Target, a MoaD/ThiS family protein from Chloroflexota (possibly a single domain of it): MKVSVEFYGQSRIISGTASIDLEIFEEPEISSNVLCRYLVEKLPALLDTVISCDTDMVLPSYMCNLNGYSFVGQNFKVSNGDTVLVIPSQSGG

Starting binder, a 121-residue nanobody: EVQLVESGGGTVQPGGSLRLSCEVSGTTIDNKIVGWDRQAPGKQRELVATILDDGRLLYADSVKGRFAISRDKDKNTVYLEMNNLKPEDTAVYYCDVEYEDPDTGGLEYSWGQGTQVTVSS

Here is the predicted structure of the unmutated complex.
Amino acid sequence: MKVSVEFYGQSRIISGTASIDLEIFEEPEISSNVLCRYLVEKLPALLDTVISCDTDMVLPSYMCNLNGYSFVGQNFKVSNGDTVLVIPSQSGG
Amino acid sequence: EVQLVESGGGTVQPGGSLRLSCEVSGTTIDNKIVGWDRQAPGKQRELVATILDDGRLLYADSVKGRFAISRDKDKNTVYLEMNNLKPEDTAVYYCDVEYEDPDTGGLEYSWGQGTQVTVSS
């Protein structure tokens, strides 16, 4: 399946890119934890700066938005053709 | 120095409308991430609406279809139109902007003092 991840705010600087396209040869759906593991593998700078090594979820200073339509929690599913937006969050304080 | 001044809050009945304004100085809002957050008493601060640096508008599910974020680049001002207000919308509303921190060179957010919105039956 194909998934796009877009980085906003500080995560764009940390990752060194505005977006990354992932091609994942698995079931048509994966968990957010699996997505985060792929992201850290491709972009190691994200570890413990954007994505927690303890939870495989984005840190509290970020939120995820699915396809520009829905803000999702810490656990969500990602399907073929989805775009995940990583957005800075003011609640990180 | 980046400064944000929110205004337009007040007390309204359920179903009412308000328009919030946020005047930004010290940075331009052109091609920046701008938005509105809110914090209700005893609750965590939450994102309400944002304009991404590519112009895309994002809304919290709880306000989608009722609130509209916009900006006026000439006035360096961010707006939030709030319609069909509900008691659960009662909060202090904060405007925010992304800017480059001169100390770190990284992107940082700043927010103002907030404006109170109260929706009471």

The site spans strand residues of the target (Glu6, Tyr8, Met63, Asn65, Tyr69, Ser70, Phe71, Leu85, Ile87, Pro88), helical residues (Gln10, Arg12, Ile13) and loop residues (Gly9, Gly68, Gln90). Numbering is sequential along each chain and follows no antibody scheme. Every structure and every effect on binding described here is computed by a predictive model, not measured.

Each round modifies the current lead, initially the starting nanobody, and is compared with it. All swaps are in the binder.

## Round 1: position 58

Leu58→Ile underperforms in silico by a wide margin. In CDR2, Leu58 packs against target Asn65, Gly68, Phe71 and Ile87, whereas the variant cannot be placed reliably. Isoleucine is equally hydrophobic but branches nearer the backbone, which suggests that shape matters here.

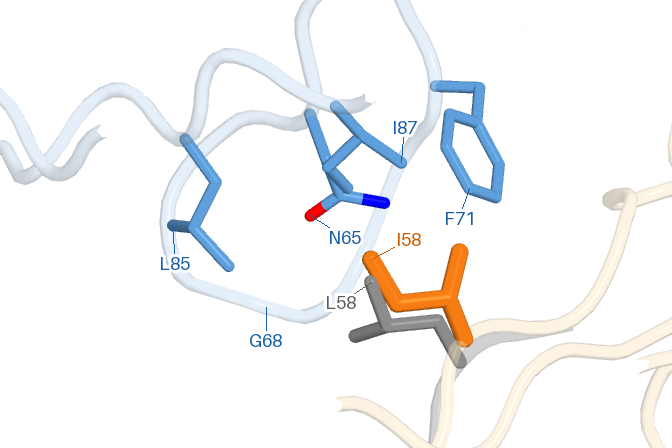
Leu58→Ile, overlaid on the earlier pose near target Asn65, Phe71 and Ile87, with the old side chain gray, the new one orange and target residues blue. Dashes in these pictures mark polar contacts in a single prediction; some don't hold up in repeat predictions, and the text doesn't count them.

## Round 2: positions 58 and 107

Leu58→Lys/Leu107→Ile is a much poorer predicted binder. CDR3 Leu107 normally packs on target Gly9 and Ile13 and makes a backbone hydrogen bond to Gln10, but no dependable pose remains. A charge in the largely nonpolar seat of Leu58 is a plausible cause, though either swap could contribute.

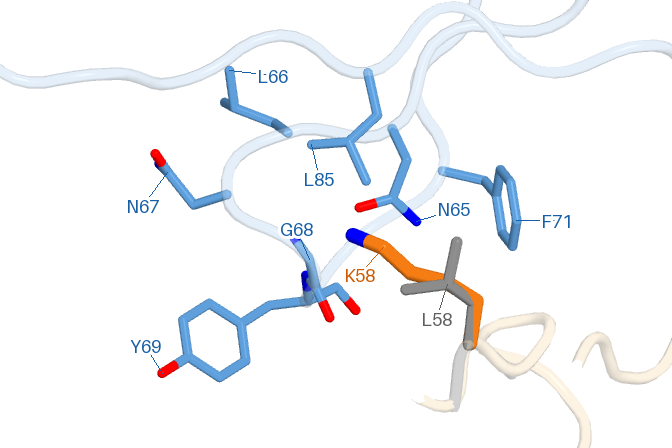
Leu58→Lys, overlaid on the earlier pose near target Asn65, Gly68 and Phe71.

## Round 3: position 106

Gly106→Leu performs on par with the current lead in silico. The CDR3 glycine only grazes target Gln10, and leucine packs against it. The added contact with this polar residue seems to be worth little, and the swap is not kept.

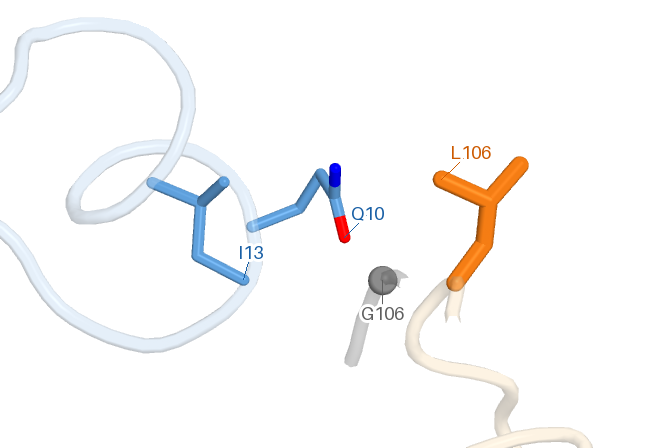
Gly106→Leu beside target Gln10 and Ile13.

## Round 4: positions 54 and 59

Asp54→Tyr/Tyr59→Arg underperforms in silico. These CDR2 residues originally just brush target Tyr8 and Phe71, respectively, yet the variant's placement becomes uncertain. Added bulk at 54 or positive charge at 59 could be responsible.

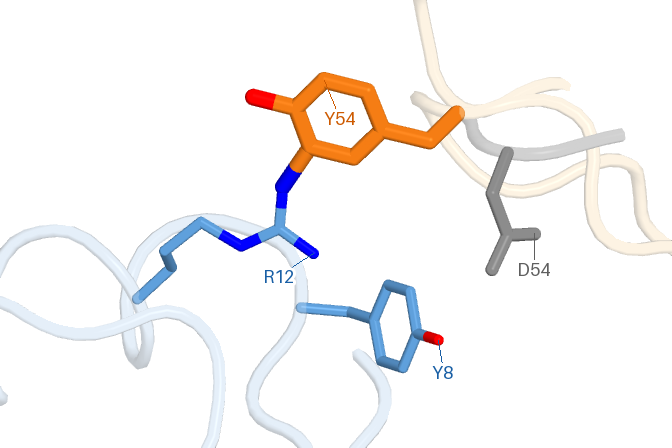
Asp54→Tyr beside target Tyr8 and Arg12.

## Round 5: positions 54 and 109

Asp54→Leu/Tyr109→Ser leaves predicted binding about the same and is not retained. Leu54 packs on target Tyr8 and Arg12, and binder Arg56 and Leu58 gain contact with target Leu85. In CDR3, Tyr109 lay against target Pro88 and Gln90, but the small serine scarcely reaches Gln90. Gains and losses may cancel.

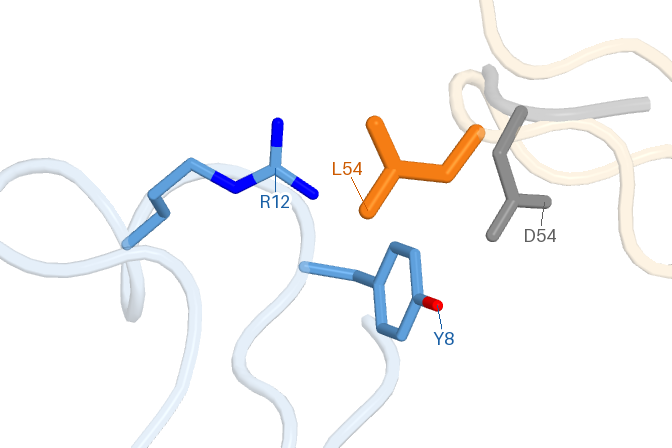
Asp54→Leu beside target Tyr8 and Arg12.

## Round 6: position 33

With Ile33→Thr, the nanobody is a far poorer predicted binder. CDR1 Ile33 rests on target Tyr8, and the variant has no reliable pose. Threonine keeps the branching but is smaller and polar, so the aromatic ring probably needs a nonpolar partner here.

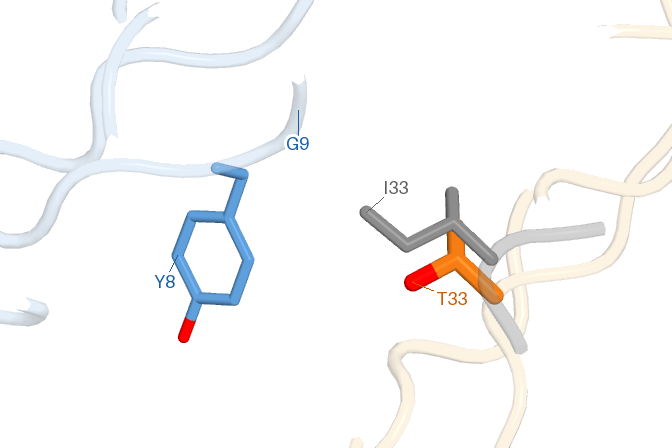
Ile33→Thr beside target Tyr8 and Gly9.

## Round 7: positions 53 and 109

Asp53→Trp/Tyr109→Leu is a poorer predicted binder. CDR2 Asp53 forms a salt bridge with target Arg12, which a bulky, neutral tryptophan cannot replace. The variant's pose is uncertain, so the effect of leucine near target Pro88 and Gln90 cannot be judged.

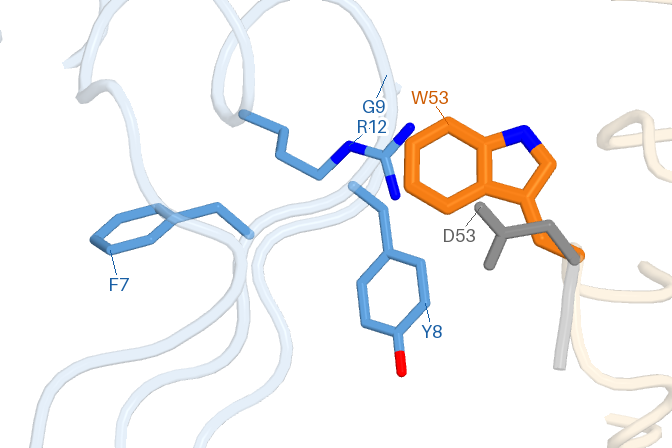
Asp53→Trp beside target Tyr8 and Arg12.

## Round 8: positions 59 and 109

Tyr59→Asn/Tyr109→Thr roughly matches the current lead in silico and is set aside. Asn59 stays marginal, skimming target Tyr69 and Phe71. Thr109 gives up target Pro88 but packs on and hydrogen-bonds to Gln90. Binder Arg56 gains target Leu85, while binder Leu107 loses its backbone hydrogen bond to target Gln10.

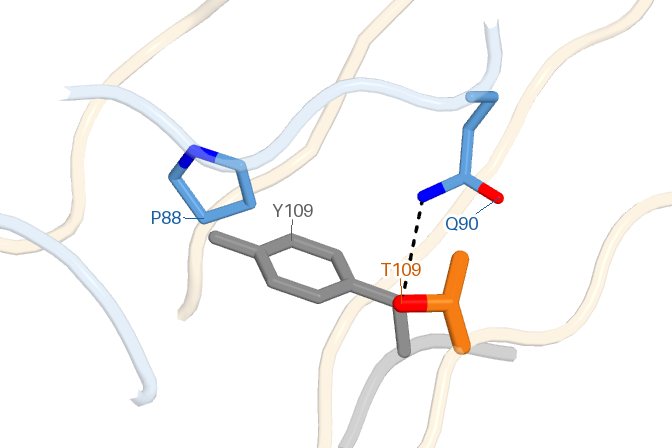
Tyr109→Thr beside target Pro88 and Gln90.

## Round 9: position 109

Tyr109→Asp is a comparable predicted binder and is not adopted. Aspartate keeps the packing on target Gln90 but loses Pro88, and binder Arg56 again picks up target Leu85. The tyrosine ring appears dispensable.

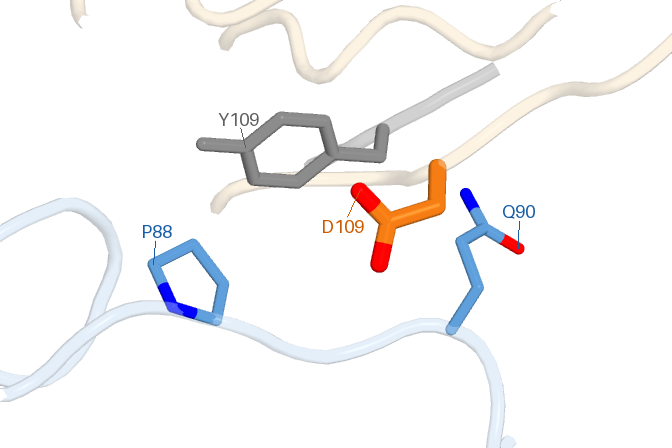
Tyr109→Asp beside target Pro88 and Gln90.

## Round 10: positions 52 and 58

Leu52→Phe/Leu58→Pro underperforms heavily in silico. CDR2 Leu52 packs on target Tyr8, where phenylalanine may be too large. Proline at 58 shortens the reach toward target Phe71 and Ile87 and constrains the backbone. No trustworthy pose emerges to distinguish these explanations.

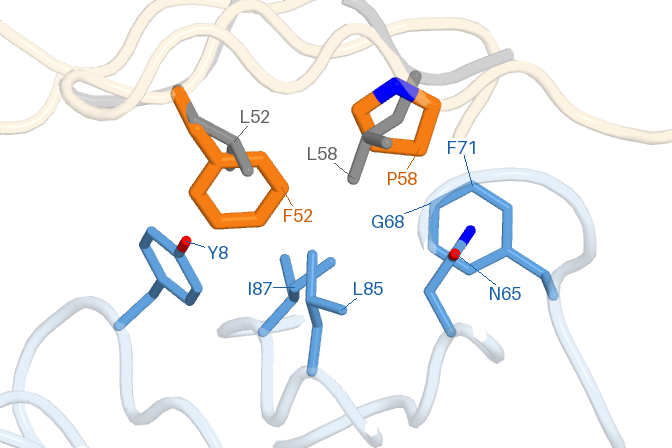
Leu52→Phe/Leu58→Pro, overlaid on the earlier pose near target Tyr8, Phe71 and Ile87.

## Round 11: positions 58 and 109

Leu58→Phe/Tyr109→Glu yields a much poorer predicted binder, again without a settled pose. Because the similar aspartate is tolerated at 109, suspicion falls mainly on Phe58. Its ring may not fit where leucine meets target Asn65, Gly68 and Phe71.

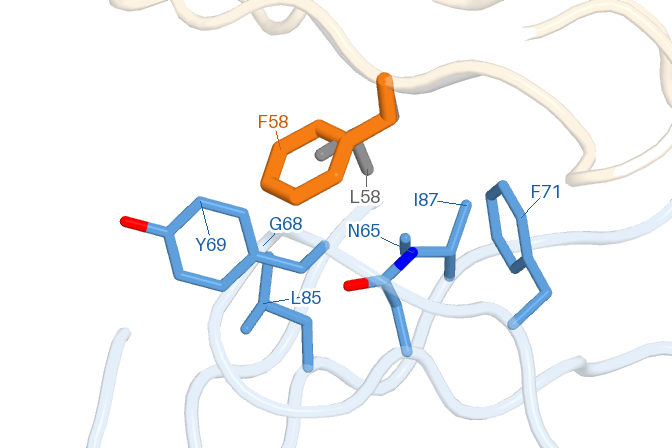
Leu58→Phe, overlaid on the earlier pose near target Asn65, Gly68 and Phe71.

## Round 12: position 54

Asp54→Phe underperforms in silico. The light contact with target Tyr8 gives way to an uncertain placement. Tyrosine here also accompanied a decline while leucine did not, suggesting that the trouble is a rigid aromatic ring rather than loss of charge.

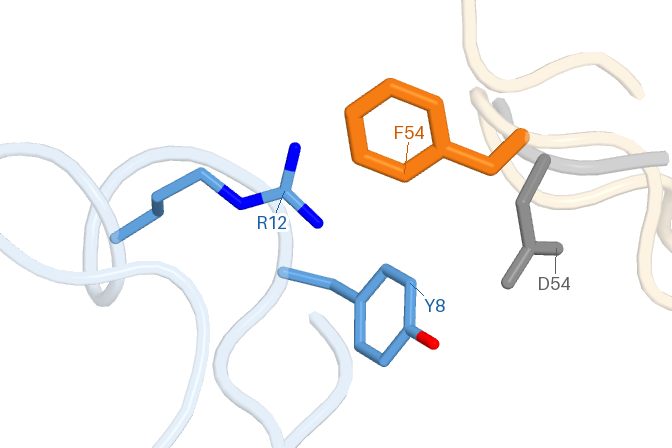
Asp54→Phe beside target Tyr8 and Arg12.

## Round 13: positions 58 and 59

Predicted binding is far poorer with Leu58→Thr/Tyr59→Phe, and the pose is unresolved. Position 59 loses only a hydroxyl at the fringe of target Phe71. The likelier cause is the short, polar threonine, which is ill-suited to reproducing leucine's packing on target Phe71 and Ile87.

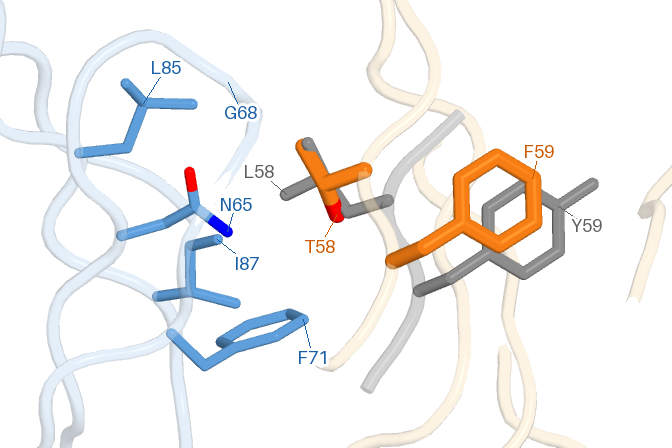
Leu58→Thr/Tyr59→Phe beside target Asn65, Phe71 and Ile87.

## Round 14: positions 53 and 98

Asp53→Trp/Glu98→His strongly underperforms in silico and cannot be placed with confidence. The salt bridge to target Arg12 is again removed, along with a CDR3 glutamate that lightly contacts target Gly9. Both Trp53 variants decline, which implicates that swap without isolating it.

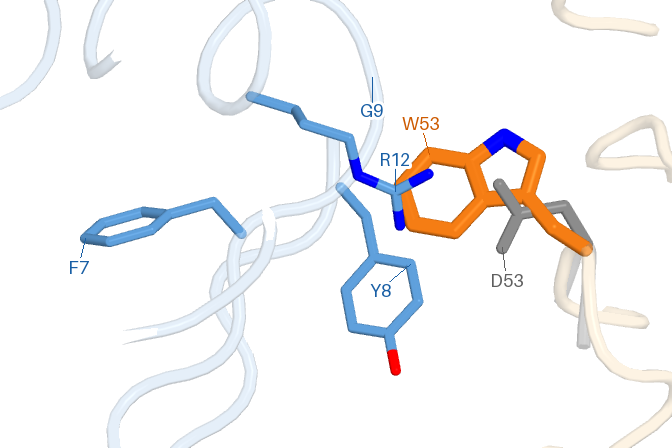
Asp53→Trp, overlaid on the earlier pose near target Tyr8 and Arg12.

## Round 15: position 109

Tyr109→Met outperforms the current lead in silico by a wide margin and takes its place. Methionine keeps the packing on target Pro88 and drops that on Gln90. A flexible, nonpolar chain may fit the proline ring better than tyrosine does, although the contacts alone do not explain so large a gain.

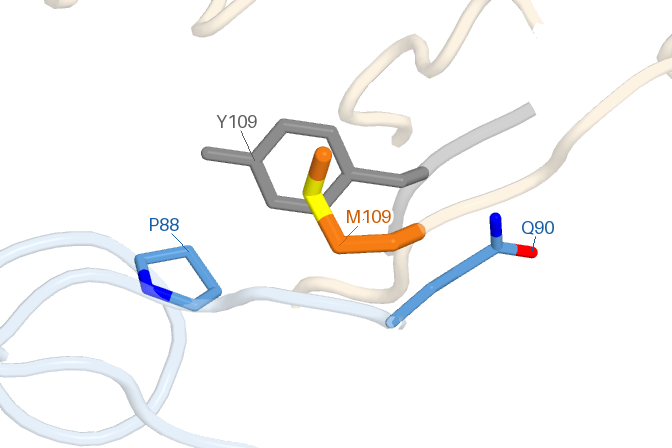
Tyr109→Met beside target Pro88 and Gln90.

## Round 16: positions 56 and 106

Arg56→His/Gly106→Thr is a poorer predicted binder than the Met109 lead. CDR2 Arg56 forms a salt bridge with target Glu6, whereas the shorter, mostly neutral histidine holds no stable contact. Thr106, like glycine, only grazes target Gln10. New packing by binder Leu47 on target Met63, and by binder Glu98 on target Gly9 and Pro88, apparently cannot compensate.

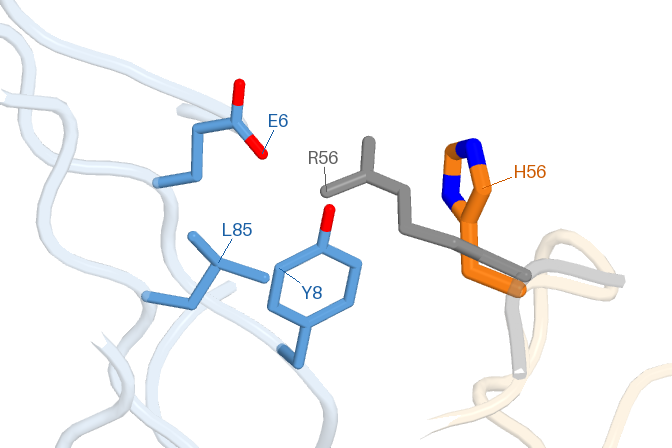
Arg56→His beside target Glu6, Tyr8 and Leu85.

## Round 17: positions 54 and 59

Asp54→Glu/Tyr59→Asp is a better predicted binder and becomes the current lead, with Met109 retained. One methylene longer than aspartate, Glu54 turns a glancing contact with target Tyr8 into packing and a hydrogen bond. Asp59 remains peripheral to target Tyr69 and Phe71, while neighboring binder Ala60 now packs on Phe71. Either swap could account for the gain.

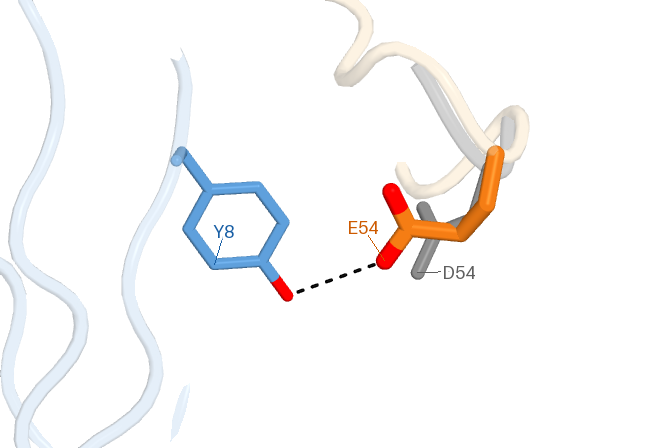
Asp54→Glu beside target Tyr8.

## Round 18: position 96

Asp96→Glu makes little difference in silico and is not carried forward. CDR3 Asp96 has no persistent contact in the current lead, and the longer glutamate hydrogen-bonds to the backbone of target Gln90. This may be offset by lost packing of binder Ile33 on target Tyr8 and binder Leu107 on target Gln10.

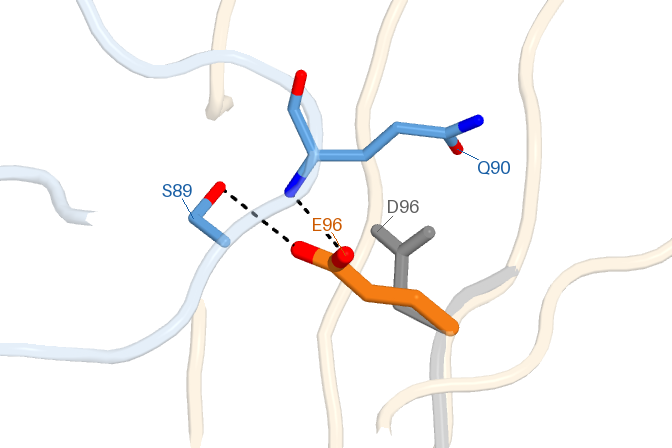
Asp96→Glu beside target Ser89 and Gln90.

## Round 19: positions 56 and 96

Arg56→His/Asp96→His underperforms the current lead sharply in silico. Neither histidine engages the target steadily, and the salt bridge to target Glu6 is lost again. That loss is the likeliest cause, though His96 may add to it.

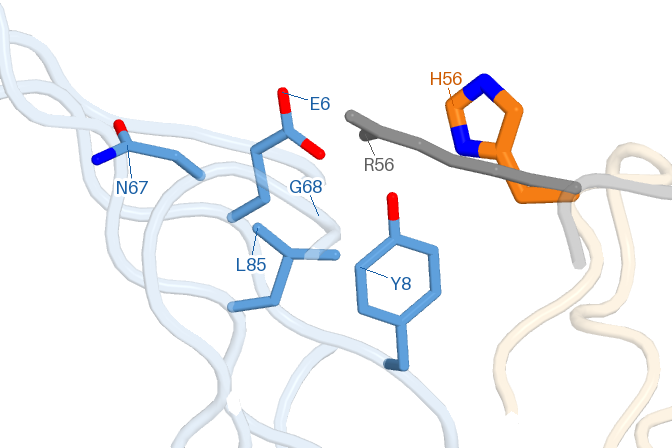
Arg56→His beside target Glu6, Tyr8 and Leu85.

## The resulting design

The best design overall carries Asp54→Glu/Tyr59→Asp/Tyr109→Met. It is a far better predicted binder than the starting nanobody, and its interface is modelled with moderate confidence.

Final sequence: EVQLVESGGGTVQPGGSLRLSCEVSGTTIDNKIVGWDRQAPGKQRELVATILDEGRLLDADSVKGRFAISRDKDKNTVYLEMNNLKPEDTAVYYCDVEYEDPDTGGLEMSWGQGTQVTVSS

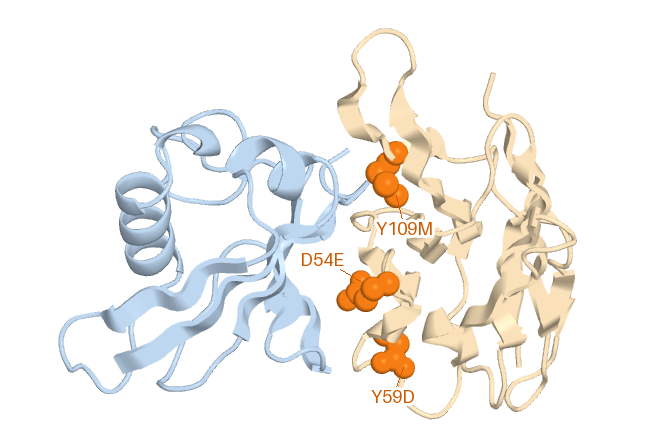
The final complex, with the target pale blue, the binder pale orange and side chains that differ from the start shown as orange spheres.

## What the predictions favor

The predictions favor aliphatic side chains of the right shape on the target's nonpolar surfaces. Binder Leu58 sits against target Asn65, Gly68, Phe71 and Leu85, and every variant replacing it fares much worse, even isoleucine alone. Binder Ile33 and Leu52 cover target Tyr8, and binder Leu107 lies on target Gly9, Gln10 and Ile13. Methionine at binder position 109, against target Pro88, gives the largest predicted gain.

Around this packing, the models favor complementary polar groups: binder Asp53 for target Arg12, binder Arg56 for target Glu6, and binder Glu54 for target Tyr8. The evidence for these comes from paired swaps, and Glu54 is favored only in combination with Asp59.

The predictions argue against replacing Leu58, putting a small polar residue at 33, placing an aromatic ring at 54, or giving up either salt bridge. Extra contacts with target Gln10 or Gln90 bring no net predicted benefit.